Designing a nanobody against a HigA antidote protein

The target is a HigA family addiction module antidote protein from Rouxiella badensis, and the binder is a nanobody. All structures and outcomes here are model predictions, not experimental results.

Target: MYPFEPPHPGEIIAAAMAELNIGVRQLATAMEVSPSAVSRLLSRKRDVSPELALRLSRVLGSSAETWLKMQIYFNLHEAAKNVDVSRLEPVKARSYDEIKRPFGPRALQ

Starting nanobody: EVQLVESGGGVVQPGGSLRLSCVASRIDIRFSFMAWYRQTPGNQRDWLATITLFGLTKYADSVKGRFTVSRDNAKNTVYLQMNSLRPEDTALYYCRDELEGYWGQGTLVTVSS

Modelled complex:
């Protein structure tokens, strides 16, 4: 399903720290969070929340939305390993086109 | 709208090298997962390599050590350097923005003697 295994956002944070030559305490100070919060992100023991995404975007760049998309992408990939939906069927209605409106990838623009 | 344009494909002998380019517009590649895939007729697209934020790279085992993904942020361009090419590397090569799900149109690589 997902042949590429995406990194947890913690791995991306670690890459940023290496590029900037900063440690856990320095990043935690910049984000105004505890060093433990940073360590847990780095060890995959904590997900990026909307609050953390806002702080990360300010301190490391990108956007809060992108940090959250990274987390969503990782979470879906992990869930797909254990969640089998092949036997599930759409709820019987008229059709997908008849019930899906107006949301789509570009409808939010 | 995001547009991804691959180029650099061609015909090369076994053992040869090629460098593919993917020029992106309307996204900043520094802040996305930019990936390379390839496809042979009748098969699914196979993931090859990804370059993510801050230069973190990942590779499929089948190409590790032979292919290198890189980028030029000033040109908003992602590259795939392909070395030690084999006939089984013959495929249509695609660039993808993994976070947004956009695909390029592909560039053909043929490895034959």
């Amino acid at each position: 399903m997902y042949p590429f295994e995406p990194p947890h956002p913690g791995e991306i944070i670690a890459a940023a720290m290496a590029e900037l030559n900063i440690g856990v305490r320095q990043l935690a100070t910049a984000m105004e969070v505890s060093p433990s919060a940073v360590s847990r992100l780095l060890s995959r023991k904590r997900d990026v929340s909307p609050e953390l995404a806002l702080r990360l975007s300010r301190v490391l760049g990108s956007s809060a939305e992108t940090w959250l998309k990274m987390q969503i992408y990782f979470n879906l990939h992990e869930a797909a390993k254990n969640v089998d939906v092949s036997r599930l069927e759409p709820v019987k209605a008229r059709s997908y086109d008849e019930i899906k409106r107006p949301f789509g990838p570009r409808a939010l623009q | 709208e995001v547009q991804l344009v691959e180029s650099g494909g061609g015909v090369v002998q076994p053992g040869g090298s090629l460098r593919l380019s993917c020029v992106a517009s309307r996204i900043d590649i520094r802040f996305s997962f930019m990936a390379w895939y390839r496809q042979t007729p009748g098969n699914q697209r196979d993931w090859l390599a990804t370059i993510t934020l801050f230069g973190l790279t990942k590779y499929a085992d089948s190409v590790k050590g032979r292919f290198t993904v890189s980028r030029d942020n000033a040109k908003n361009t992602v590259y795939l350097q392909m070395n030690s090419l084999r006939p089984e590397d013959t495929a249509l090569y695609y660039c993808r923005d993994e976070l947004e799900g956009y695909w390029g149109q592909g560039t053909l690589v043929t490895v034959s003697s």

Numbering runs sequentially along each chain, without an antibody scheme. The nanobody's CDR2 lies against a largely hydrophobic helical patch that includes target I12, A15 and W67. Its CDR1 and CDR3 meet target M70 and Y73, while framework W47 rests on target P3 and F4. Each candidate is compared with the parent, the best design so far.

Is complex formation favored by F to M at position 54? No, it is predicted to be strongly disfavored. In CDR2, the parent's F54 nestles among target I12, A15, A16, L60 and W67. With methionine, the model cannot place the binder reliably, suggesting that a flexible chain cannot stand in for the ring.

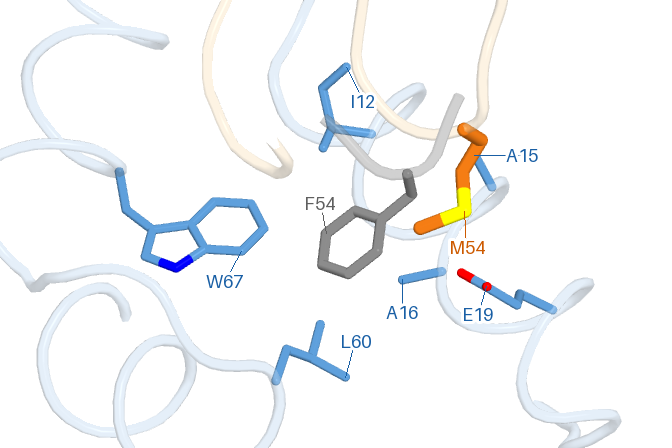
F to M at position 54 near target I12, A15, L60 and W67, with the old side chain gray, the new one orange and target residues blue. Here and below, any dashes link polar atoms that lie close in one sampled model; a bond that most other predictions lack is treated as absent in the text.

Is the candidate with Y to W at position 102 a better binder? No, it is predicted to be about equal. Neither ring at this CDR3 position keeps a steady hold on the target, and the parent stays.

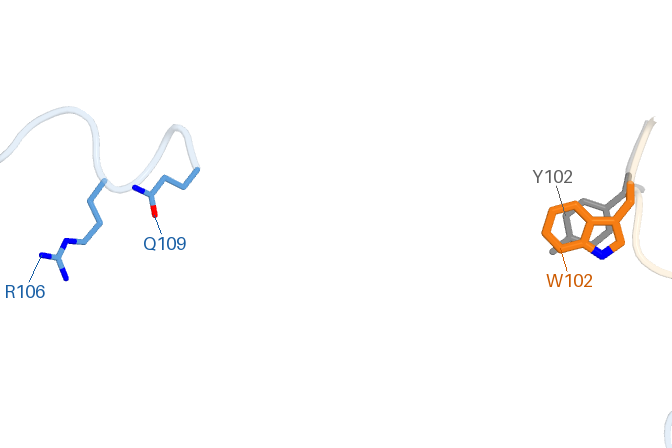
Y to W at position 102, with target R106 and Q109.

How does G to N at position 55 look? Promising: predicted binding improves, and this candidate becomes the parent. Neither residue makes lasting contact with the target, so contacts do not explain the gain. An effect on the shape of CDR2 is one possibility.

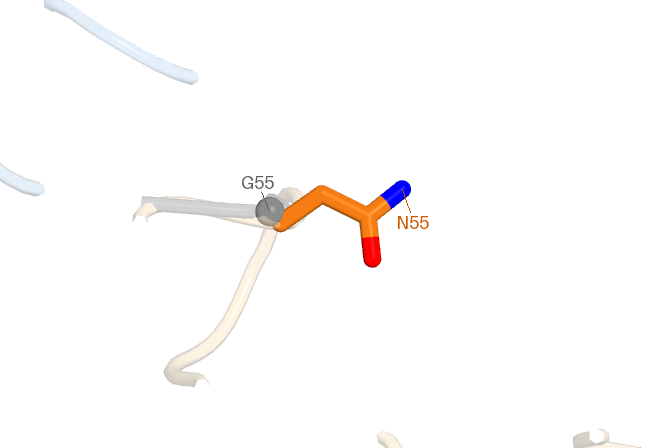
G to N at position 55, with no target residue close enough to draw.

Does F to L at position 31 weaken binding? No, predicted binding is about the same, so the replacement is not kept. Leucine leans on target S62 as phenylalanine does, and nearby binder F33 gains contact with target F4. This CDR1 site appears not to need a ring.

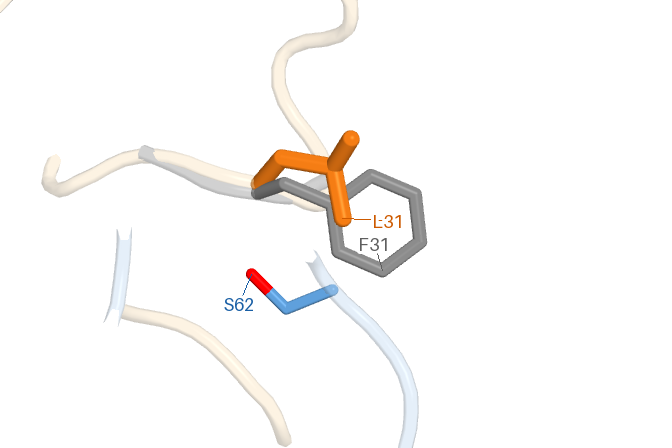
F to L at position 31, beside target S62.

With E to Q at position 100, does the binder become less sticky? No, it is expected to be about as sticky, and the parent stays. The CDR3 salt bridge to target K69 becomes a hydrogen bond, so a neutral polar partner seems to suffice.

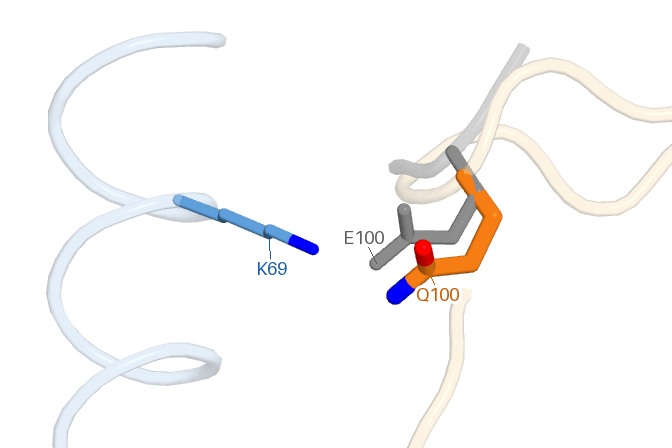
E to Q at position 100, beside target K69.

Is F to E at position 31 beneficial, detrimental or neutral? Beneficial, by prediction, and it is carried forward. Glutamate keeps the packing on target S62 and adds hydrogen bonds to S62 and T66, although binder L56 loses target P7. The target's hydroxyl groups probably suit a hydrogen bond acceptor, which neither phenylalanine nor leucine offers.

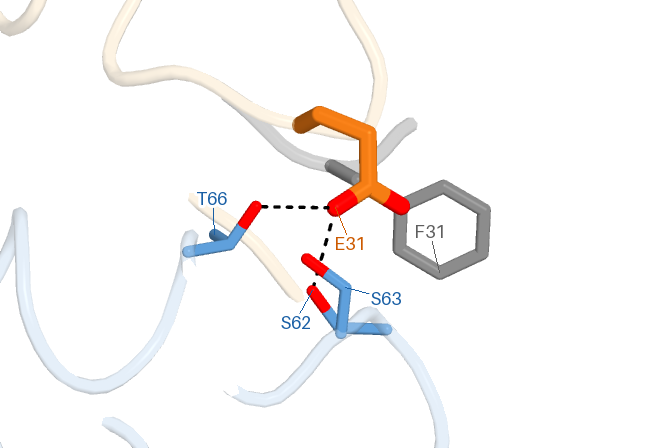
F to E at position 31, with target S62, S63 and T66.

Does L to Y at position 99 favor the complex? No, the model disfavors it, and leucine stays in CDR3. Tyrosine retains target M70 and Y73 and also reaches K69. Meanwhile, binder L56 gains target P7 and I12, and binder K58 loses P7. The larger ring may shift the fit, but the contacts give no clear cause.

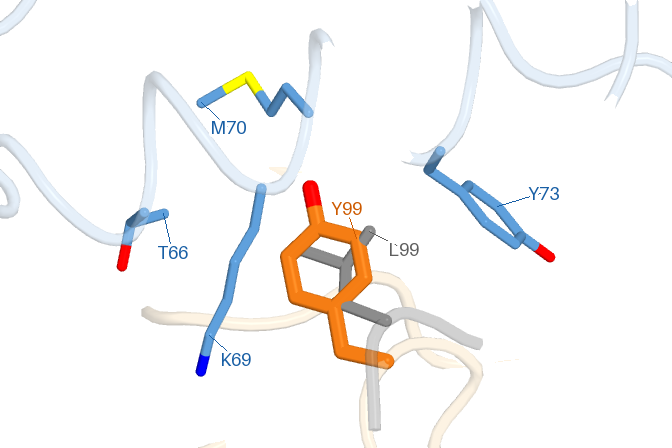
L to Y at position 99, with target K69, M70 and Y73.

Would L to F at position 53 make a better binder? No, it is predicted to bind worse and is dropped. The parent's leucine touches target M70, and phenylalanine adds I12 and T66. However, neighboring binder F54 loses target W67, so the extra bulk may unseat that ring.

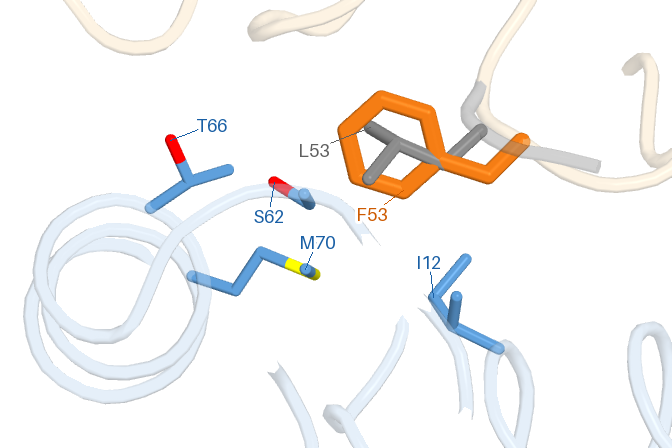
L to F at position 53, with target I12, T66 and M70.

What is the outlook for F to I at position 54? Poor: predicted binding deteriorates sharply, and phenylalanine stays. Isoleucine holds target I12 and A15 but misses A16, L60 and W67, while binder L56 and K58 also lose contacts. The shorter, branched chain seems unable to fill the pocket.

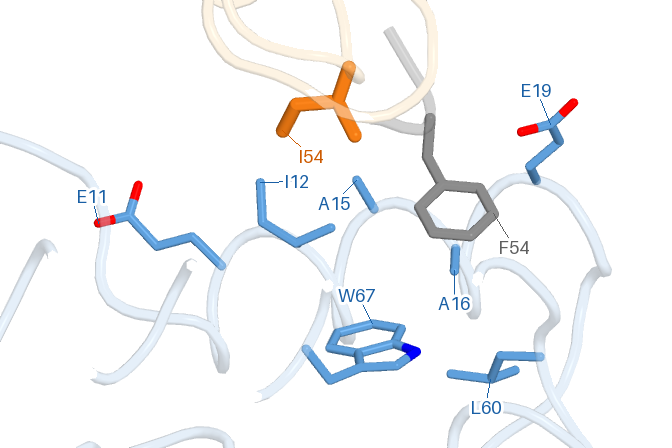
F to I at position 54, with target I12, A15, A16, L60 and W67.

Does T to L at position 50 make a weaker binder? No, computed binding hardly changes, and the parent stays. Leucine in this CDR2 position keeps target F4 and adds P7, but binder E31 loses its hydrogen bond to target T66. The gain and loss may cancel.

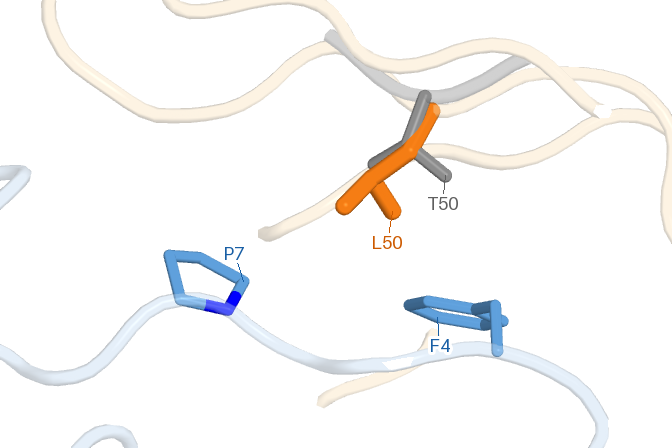
T to L at position 50, with target F4 and P7.

Is the binder less sticky with F to W at position 54? Yes, it is predicted to be less sticky, so this replacement is dropped. Tryptophan keeps target A15 and A16 but trades I12, L60 and W67 for E19 and L20. It appears too large for phenylalanine's seat, though it costs less than methionine or isoleucine.

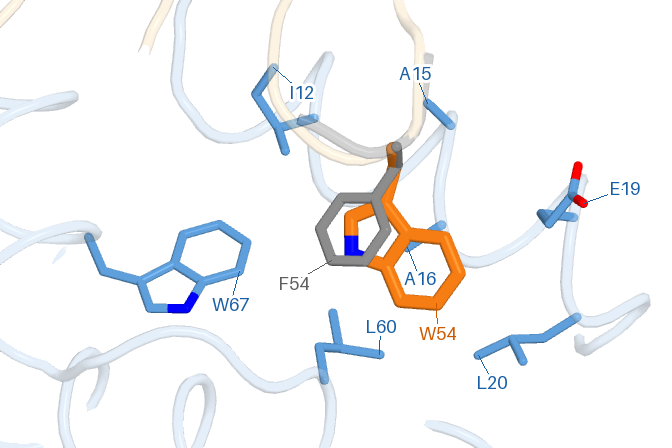
F to W at position 54, with target I12, A16, E19, L20 and W67.

Are F to Y at position 33 and L to W at position 56 together beneficial, detrimental or neutral? Beneficial, the model predicts, and both enter the parent. In CDR1, tyrosine keeps target P7, M70 and Y73 and exchanges I12 for F4. In CDR2, leucine touches only target E11, whereas tryptophan hydrogen bonds to it and covers F4, P7, I12 and A15. Binder K58 gives up its salt bridge to E11. The broader hydrophobic coverage plausibly helps, but neither replacement can be credited alone.

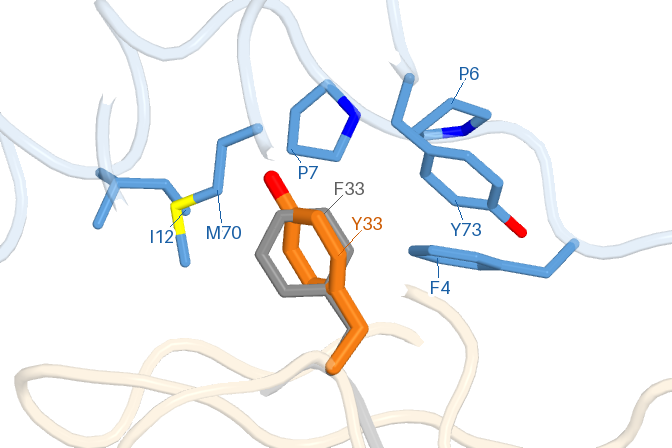
F to Y at position 33, with target F4, P7, I12, M70 and Y73.

Is association favored by T to E at position 52? No, it is predicted to be heavily disfavored, and threonine stays in CDR2. Threonine only grazes target I12 and M70, while glutamate presses against I12, probably putting a charge in oily surroundings. Binder L53 loses I12, and framework Q44 and W47 lose their links to target M1 and Y2.

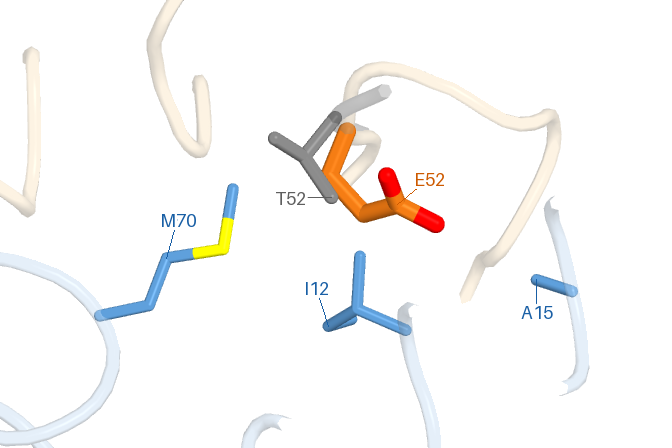
T to E at position 52, with target I12, A15 and M70.

Does L to V at position 53 give a better binder? No, the two are predicted to be about equal, and leucine stays. Valine merely brushes target I12, S62 and M70, where leucine packs. New hydrogen bonds may compensate, from binder Y37 to the target's F4 backbone and from binder N55 to target E19.

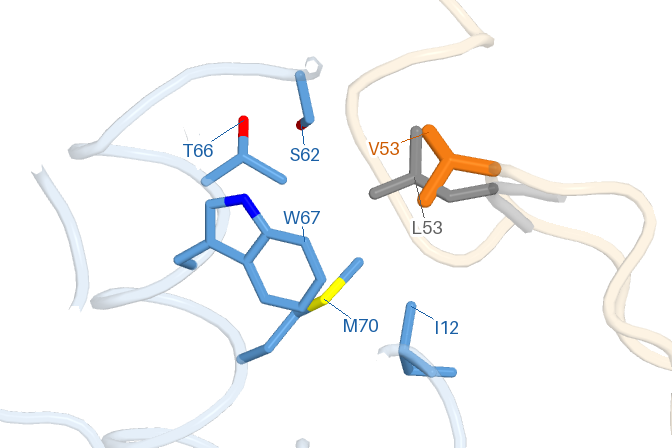
L to V at position 53, with target I12, S62 and M70.

How do E to G at position 31 and W to T at position 56 look together? Poor: predicted binding falls steeply, and neither is kept. Glycine forfeits the hydrogen bonds to target S62 and T66. Threonine scarcely reaches target E11 and A15, abandoning tryptophan's broad patch, and the framework's hold on target M1 and Y2 loosens. Either replacement could be responsible, or both.

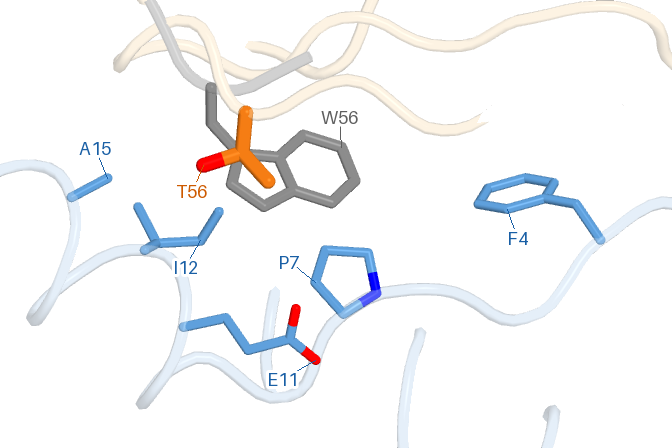
W to T at position 56, with target F4, P7, E11, I12 and A15.

Do K to V at position 58 and E to D at position 98 weaken binding? Yes, the pair is predicted to be far weaker and is dropped. Valine touches target F4 but cannot make lysine's hydrogen bond to the E5 backbone. The shorter aspartate in CDR3 loses glutamate's packing on target F4 and Y73 and its hydrogen bond to Y73. Binder W56 also loses its bond to target E11. Polar reach seems to matter, though the two effects cannot be separated.

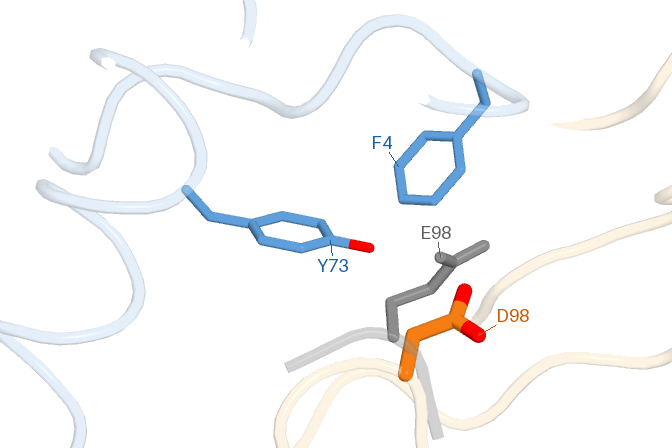
E to D at position 98, with target F4 and Y73.

Does L to I at position 53 make the binder less sticky? No, predicted stickiness is much the same, and the parent stays. Isoleucine keeps target I12 and M70 and lets go of S62, while binder Y37 gains a hydrogen bond to the target's F4 backbone. The site seems tolerant of branched aliphatic chains.

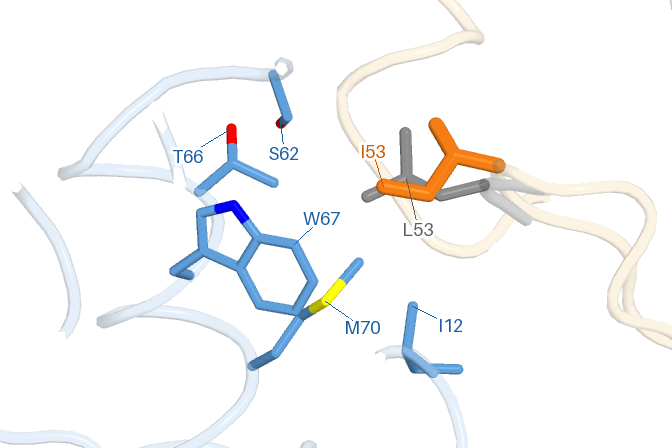
L to I at position 53, with target I12, S62 and M70.

The best design carries E31, Y33, N55 and W56. It is predicted to bind far better than the start, with a confidently modelled interface.

Final nanobody: EVQLVESGGGVVQPGGSLRLSCVASRIDIRESYMAWYRQTPGNQRDWLATITLFNWTKYADSVKGRFTVSRDNAKNTVYLQMNSLRPEDTALYYCRDELEGYWGQGTLVTVSS

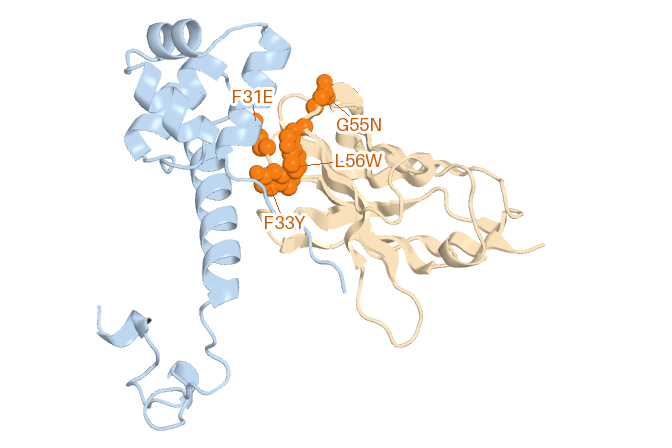
The final complex, with the target pale blue, the binder pale orange and side chains that differ from the start as orange spheres.

What does this target want from a binder? The predictions favor phenylalanine at binder position 54, seated among target I12, A15, A16, L60 and W67, with an aliphatic neighbor at 53 and asparagine at 55. They favor Y33 and W56 as a pair, spanning target F4, P7, I12, M70 and Y73. Around this hydrophobic center, they favor glutamate at 31 for target S62 and T66, and keeping K58 and E98 for the target's E5 backbone and Y73. Framework W47 holds the target's N-terminal loop, while position 100 accepts glutamate or glutamine opposite target K69. The predictions argue against methionine, isoleucine or tryptophan at 54, the aromatic rings tried at 53 and 99, a negative charge at 52, and shortening 31 with 56 or 58 with 98.